Mutating a nanobody against TsaE

A tyrosine on a helix, with an aspartate beside it, is the landmark of this site on TsaE, a tRNA threonylcarbamoyladenosine biosynthesis protein from unclassified Elusimicrobiota. The binder is a nanobody of 116 residues. Every structure and outcome here is a computed prediction, and none comes from an experiment.

Target sequence: MKTFISKSAENTIKIGLAIAKNIKNRDIICLIGPLGAGKTVLAQSICKGLKVKDFVNSPSYKIVNQYNGKYPVYHIDLYRLNSVKEIDELGLDDYIYDEGITIIEWADKLEKKNLPKKRIEIKIEIKSENERYIKWQRY

Starting nanobody: QVQLVESGGGLVQPRGSLRLSCAASGFTSKILSISWYRQAPGKEREMVSTIYIKSSITNYSDSVKGRFTISRDNAKNTVYLHMNSLKPEDTAVYYCNAQLRGYEPWGQGTQVTVSS

Co-folded model of the target and the binder:
């Protein structure tokens, strides 16, 4: 586990760019943290580090966005899904176990049995108004 | 691959109703979702509504919530957008979009005009 300290959105962007250097094809990145922690800013910076040129937004209404970068990138946001049943019924398994990079916001909404066994977990903790701890671990 | 054909657009009076259809053909078993988008003159294309094929989970933009309903007929591989309480602001070309892994084909669009 590696821990980064972020004291601004600019720091979070730099951290995401650094994380992107360690991402390999077929990696699944699980972003976990409370609302307003900076998950979307981190996802945007990771995508930038993966050479995505598209405008990266939270896909919350659409649930899944797709981009092209160094690899295909699948950006999933589970925020609006309220139950494990809803998530299971989406059929996301067809999306996340193949070529490309998958980034999942609100990945803690996945049941343990549905959580990818091989993944990068990134947990963002709010320490204060301007301070975040970003903890990274590959499983 | 997958082809999408929209139909049902037209001219309608304010507070009127229309039903748009998006007929999907080809290798449709891999479609994750079907969405309606719209583009008014001089504006960017915006999402209107999405339906997830396996779960039937639906989403709506705030501007249409409560007035529009997305539904599907599995037997016909067709998704409908039921538009009620139409406003002049709903005037746009409406596009159907399917989301598959690695590509998102578009239909040609159907014009909806709500007279002022």
């Amino acid at each position: 586990m590696k821990t980064f300290i972020s004291k601004s959105a600019e720091n979070t962007i730099k951290i995401g760019l650094a994380i992107a250097k360690n991402i390999k094809n077929r990696d699944i990145i699980c972003l976990i943290g409370p609302l307003g922690a900076g998950k979307t800013v981190l996802a945007q910076s990771i995508c930038k580090g993966l050479k995505v040129k598209d405008f990266v937004n939270s896909p919350s209404y659409k649930i899944v966005n797709q981009y092209n970068g160094k690899y295909p990138v699948y950006h999933i946001d589970l925020y609006r899904l309220n139950s494990v049943k809803e998530i299971d019924e989406l059929g996301l398994d067809d999306y996340i176990y193949d070529e490309g990079i998958t980034i999942i916001e609100w990945a803690d909404k996945l049941e343990k049995k549905n959580l990818p066994k091989k993944r990068i977990e990134i947990k963002i903790e709010i320490k204060s108004e301007n301070e975040r701890y970003i903890k990274w671990q590959r499983y | 691959q997958v082809q999408l054909v929209e139909s049902g657009g037209g001219l309608v009076q304010p507070r009127g109703s229309l039903r748009l259809s998006c007929a999907a053909s080809g290798f449709t078993s891999k479609i994750l979702s079907i969405s309606w988008y719209r583009q008014a003159p001089g504006k960017e294309r915006e999402m209107v509504s999405t339906i997830y094929i396996k779960s039937s989970i639906t989403n709506y933009s705030d501007s249409v919530k409560g007035r529009f309903t997305i539904s599907r007929d599995n037997a016909k591989n067709t998704v409908y957008l039921h538009m009620n309480s139409l406003k002049p602001e709903d005037t746009a070309v409406y596009y159907c979009n399917a989301q598959l892994r690695g590509y998102e084909p578009w239909g040609q669009g159907t014009q909806v005009t709500v007279s002022s």

Numbering runs sequentially along each chain, without an antibody scheme. Each variant is built on the best design so far, called the reference, and compared with it.

The first variant, R101→Y with G102→T in CDR3, scores far below the starting design. In the reference, R101 lies against target Y74, Y95 and D98 and hydrogen bonds to the target backbone, while the backbone of G102 bonds to target Q66. The variant cannot be placed reliably. Losing a flexible cation near acidic residues could be responsible, as could forcing a branched residue into a glycine position.

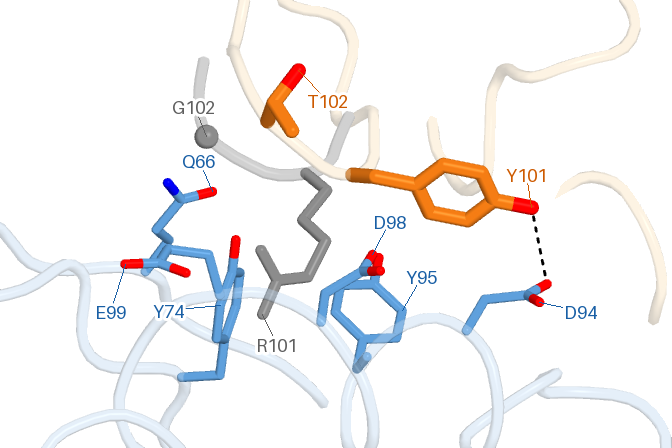
R101→Y and G102→T near target Q66, Y74, Y95 and D98, with old side chains in gray, new ones in orange and target residues in blue. Only one of the repeated predictions is pictured each time, with dashes for its possible hydrogen bonds; the discussion ignores those that don't recur across predictions.

The combination of L32→Q in CDR1 with Q99→M and G102→A in CDR3 ranks higher. L32 rested on target V64 and Y95; glutamine keeps the Y95 contact and adds hydrogen bonds to target Y74 and the backbone of D94. M99 gives up a hydrogen bond to the backbone of target V64 but lies across V64 and Q66, and A102 retains the backbone bond to Q66. Polar and nonpolar groups may now be better matched to their surroundings, though no single mutation can be credited. All three enter the reference.

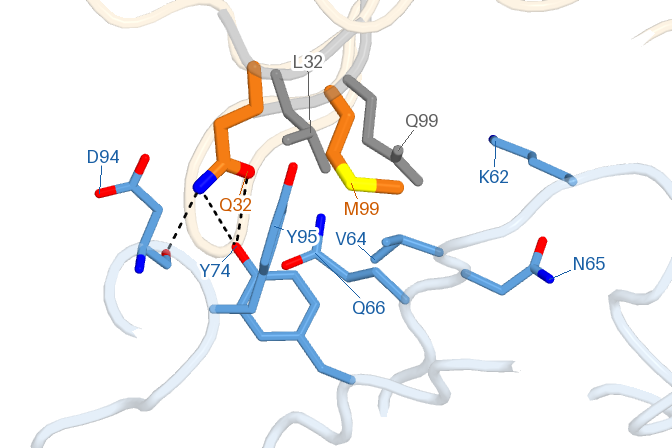
L32→Q and Q99→M among target V64, Q66, Y74, D94 and Y95.

S55→I, in CDR2, is disfavored by the calculation. Serine sits against target E89, and isoleucine reaches L90 as well, but binder Q32 loses its hydrogen bond to target Y74. A bulky, greasy group may fit poorly beside the glutamate, despite the added contact. Serine stays.

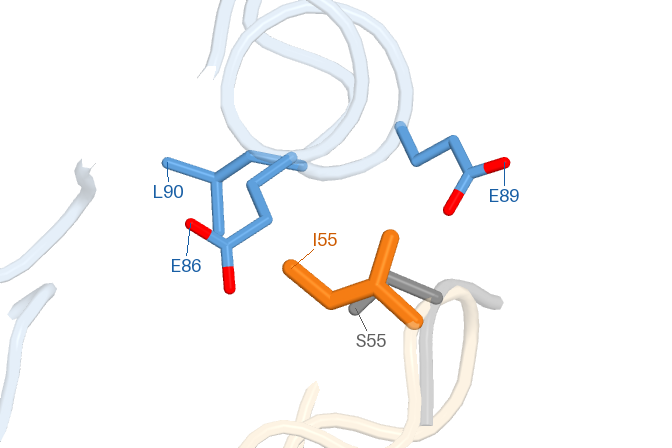
S55→I beside target E86, E89 and L90.

With Y52→W and N59→D in CDR2 and N97→Q in CDR3, the design ranks far lower. The reference's Y52 nestles against target I63 and V64 and hydrogen bonds to their backbone, N59 contacts target Y61 and I63, and N97 only grazes target K62. No dependable arrangement emerges for the variant. Tryptophan is larger and lacks tyrosine's hydroxyl, which makes it a plausible but unproven cause.

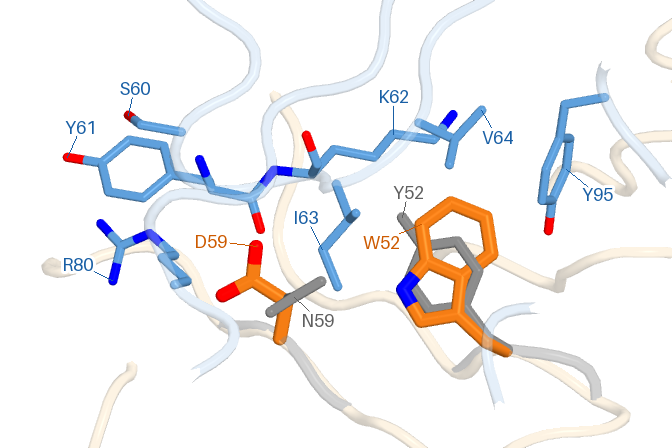
Y52→W and N59→D, laid onto the reference's pose, near target Y61, I63, V64 and R80.

The CDR2 pair Y52→Q and K54→S also scores far below the reference. Glutamine can form hydrogen bonds but has no ring to set against target I63 and V64, and serine cannot reproduce the salt bridge from K54 to target D94. The variant's position on the target is uncertain, so these explanations rest on chemistry alone.

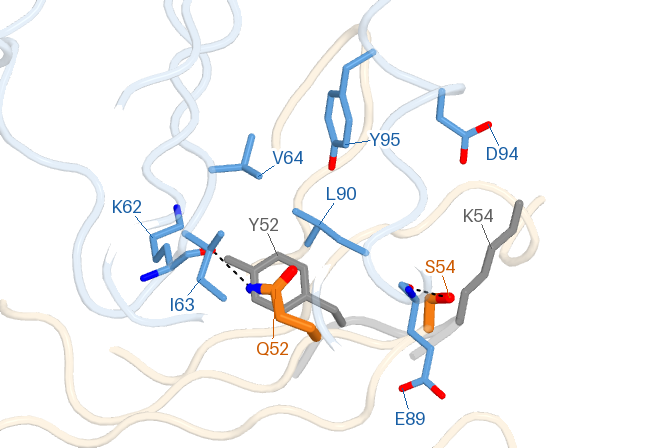
Y52→Q and K54→S near target I63, V64 and D94.

Making Q32→T and A102→S together is strongly disfavored. The shorter threonine hydrogen bonds to target Y95 but loses glutamine's bonds to Y74 and the D94 backbone. S102 preserves the backbone bond to target Q66, and binder R101 gains a salt bridge to target D98. Reduced reach at position 32 may explain the drop, although the serine could contribute.

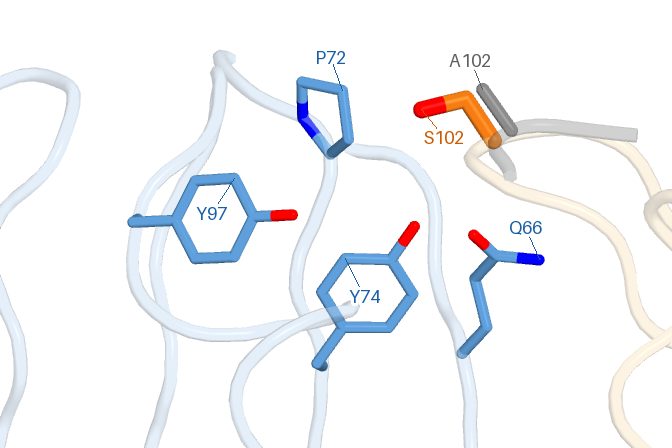
A102→S near target Q66, P72, Y74 and Y97.

A variant carrying T50→D and K54→R in CDR2 scores above the reference. Lysine paired with target D94 alone, whereas arginine's broad charged group bridges D93 and D94. Position 50 only brushes the target before and after, and binder Y37 loses its hydrogen bond to target K62. The arginine offers the more visible explanation, but D50 could also benefit from the nearby charge of K62. Both mutations are carried forward.

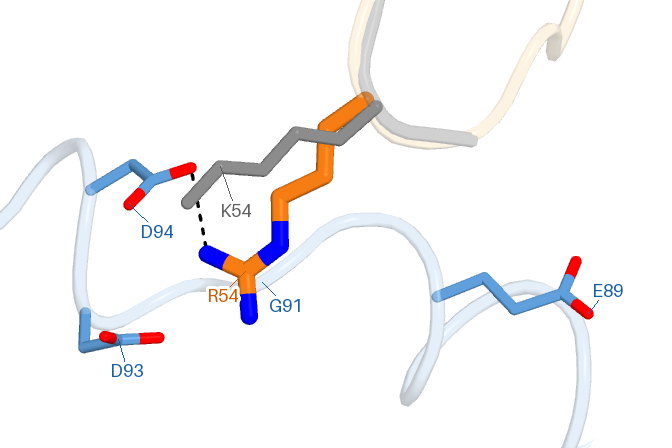
K54→R with target E89, G91, D93 and D94.

Introducing Y52→W, I57→F and, in CDR3, Y103→H puts the design far below the new reference. There, Y52 contacts target I63, V64 and L90, I57 fits against L81, E86 and L90, and Y103 hardly meets Q66. The calculation settles on no convincing complex for the variant. Enlarging two side chains that share target L90 may overcrowd that patch.

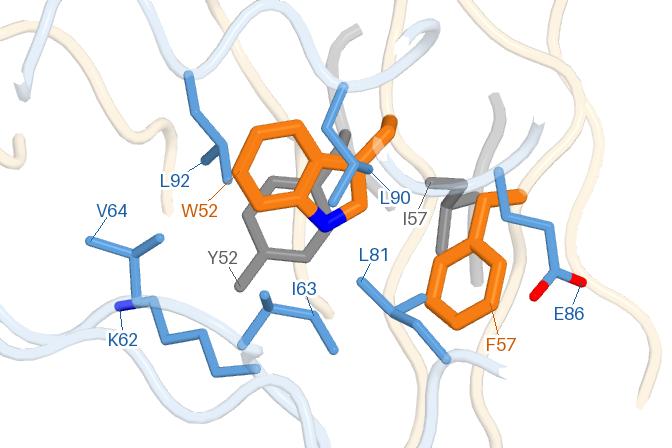
Y52→W and I57→F near target I63, V64, L81, E86 and L90.

On its own, S55→G is favored by the calculation. Removing the side chain leaves only a faint contact with target E89, while neighboring binder R54 shifts its packing from target D94 to G91 and keeps its salt bridge to D94. Glycine may let CDR2 turn more comfortably, which would also fit the poorer result with isoleucine. G55 joins the reference.

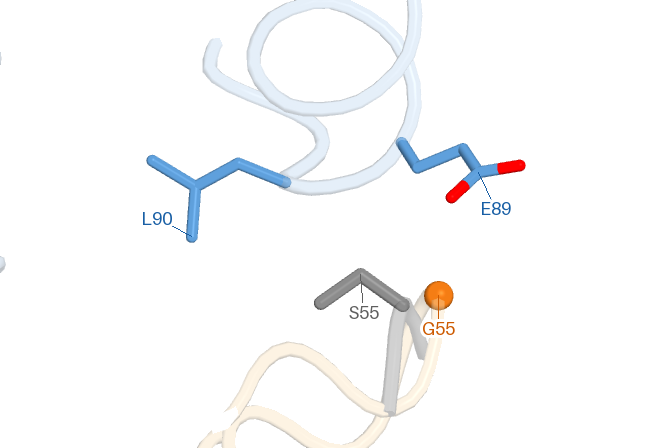
S55→G next to target E89 and L90.

Next, Y52→L with R54→Y ranks far lower. Leucine loses tyrosine's packing and hydrogen bonds at target I63 and V64, and only skims L90 and Y95. Y54 makes no lasting contact where arginine had paired with target D94. CDR2 thus gives up both its backbone recognition and its charge pairing, and either loss could matter.

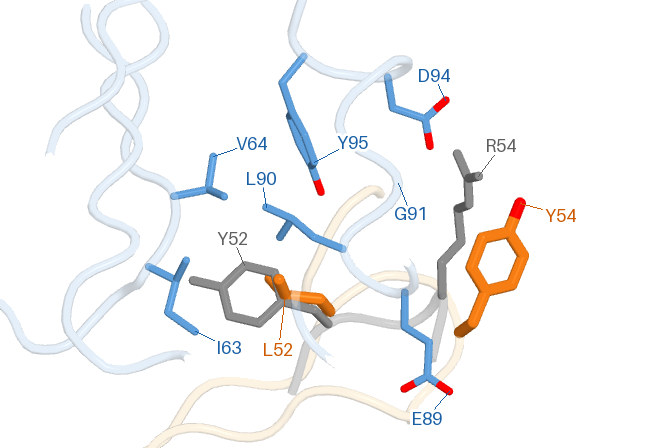
Y52→L and R54→Y near target I63, V64, L90, D94 and Y95.

The trio Q32→R, N59→D and N97→R scores below the reference. Q32, by now only resting on target Y95, becomes an arginine that also bonds to Y74, the D94 backbone and D98. D59 trades a hydrogen bond to the backbone of target Y61 for a salt bridge to R80, and R97 finds no stable partner. Elsewhere, binder R101 and E104 lose hydrogen bonds to target D94 and Q66. The contacts do not clearly explain the outcome, but new salt bridges evidently do not guarantee stronger predicted binding.

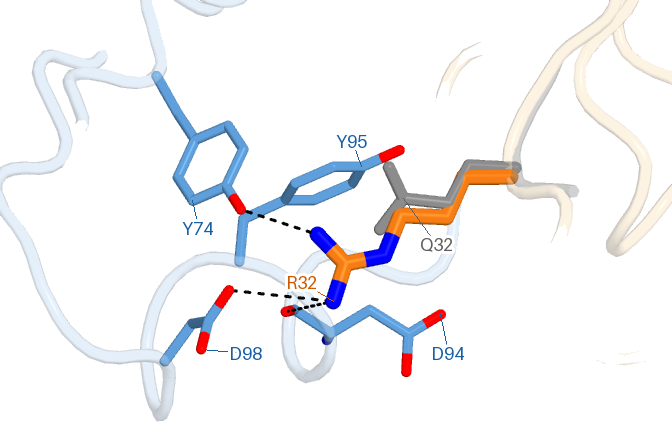
Q32→R among target Y74, D94, Y95 and D98.

Combining D50→R, G55→N and L100→H is heavily disfavored. In the reference, D50 and G55 lie at the margins of contact, and L100 in CDR3 bonds through its backbone to target Q66. The variant has no trustworthy placement. Arginine might clash with or repel target K62, and asparagine removes glycine's freedom, but neither effect is isolated.

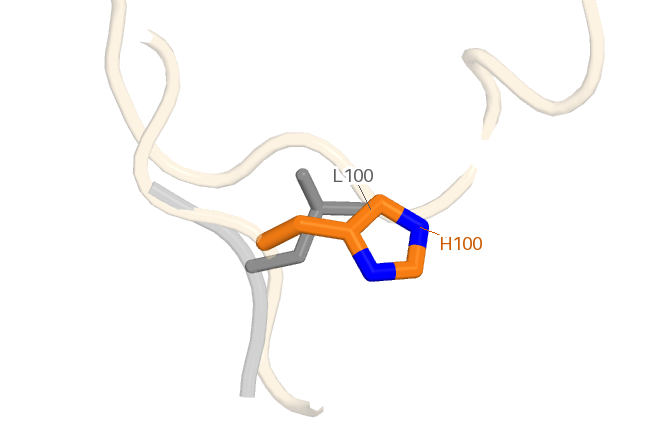
L100→H, laid onto the reference's pose, with no target residue near enough to be drawn.

S35→N in CDR1, together with Y52→F, scores far below the reference. Position 35 makes only glancing contact with target K62 in either form. Phenylalanine still lies against target I63, V64 and L90, but the hydrogen bonds to the I63 and V64 backbone disappear with the hydroxyl. This suggests that the ring alone is insufficient, although N35 may share the responsibility.

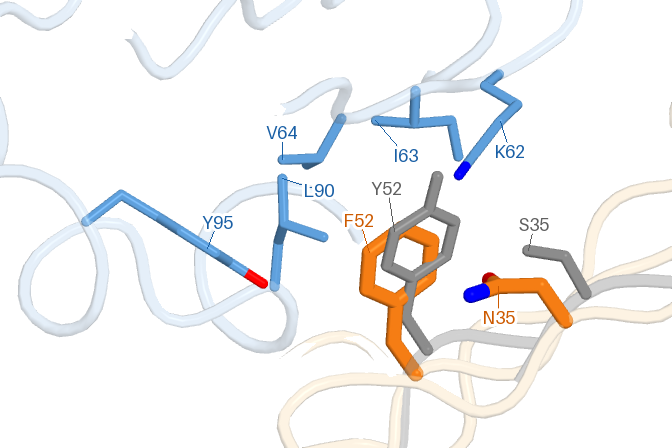
Y52→F and S35→N near target K62, I63, V64 and L90.

Pairing R54→T with E104→S in CDR3 ranks far lower. Threonine loses the salt bridge to target D94 and the contact with G91, merely brushing E89. Serine gives up glutamate's hydrogen bond to target Q66, and the backbone bond from binder A102 to Q66 goes too. Both replacements appear too short to reach the former partners.

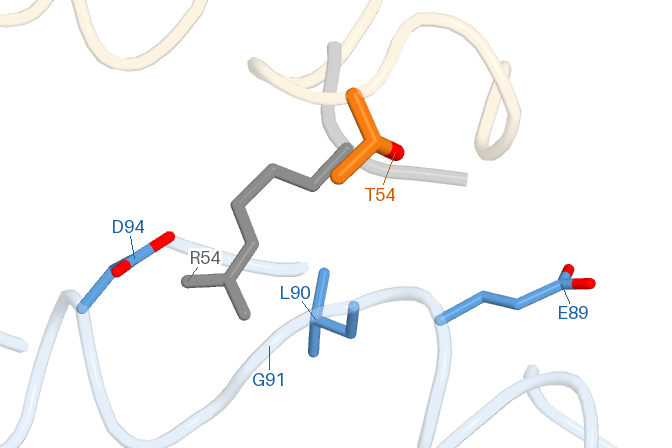
R54→T near target E89, L90, G91 and D94.

The set Y52→M, I57→H and L100→Y is strongly disfavored by the calculation. Methionine cannot supply tyrosine's hydrogen bonds to the target backbone, histidine puts a polar ring where I57 lay against target E86 and E89, and L100's backbone had bonded to target Q66. With no reliable model of the complex, the cause remains open.

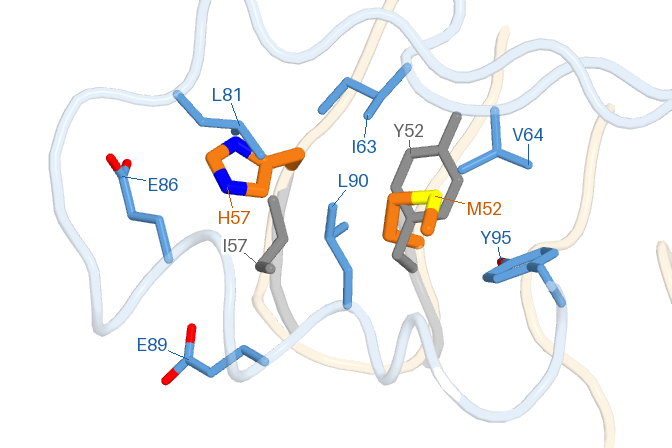
Y52→M and I57→H near target I63, V64, E86, E89 and L90.

The best design is therefore the reference carrying L32→Q, T50→D, K54→R, S55→G, Q99→M and G102→A. It ranks far above the start, and its interface is predicted with confidence.

Final nanobody: QVQLVESGGGLVQPRGSLRLSCAASGFTSKIQSISWYRQAPGKEREMVSDIYIRGSITNYSDSVKGRFTISRDNAKNTVYLHMNSLKPEDTAVYYCNAMLRAYEPWGQGTQVTVSS

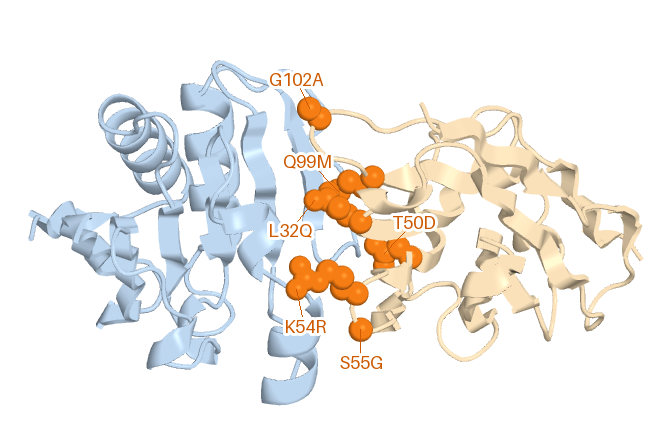
The final complex, with the target in pale blue, the nanobody in pale orange and side chains that differ from the start as orange spheres.

For this target, the predictions favor tyrosine at binder position 52, with a ring to cover target I63, V64 and L90 and a hydroxyl to reach the backbone. They favor a long cation at 54 facing target D94, and glycine at 55. Every variant replacing Y52 or removing the charge at 54 ranks far lower, though each also carries other mutations.

The favored design also sets Q32 against target Y95, I57 against the helix bearing E86 and E89, and M99 across V64 and Q66. Binder R101 pairs with target D98, while E104 and the backbones of L100 and A102 hold Q66, with a small side chain at 102. Framework residues M47 and D62 complete the interface around target Y61 and R80. The calculations argue against adding bulk at 55, shortening the polar side chains at 32, 54 and 104, and adding charge pairs at the expense of existing hydrogen bonds.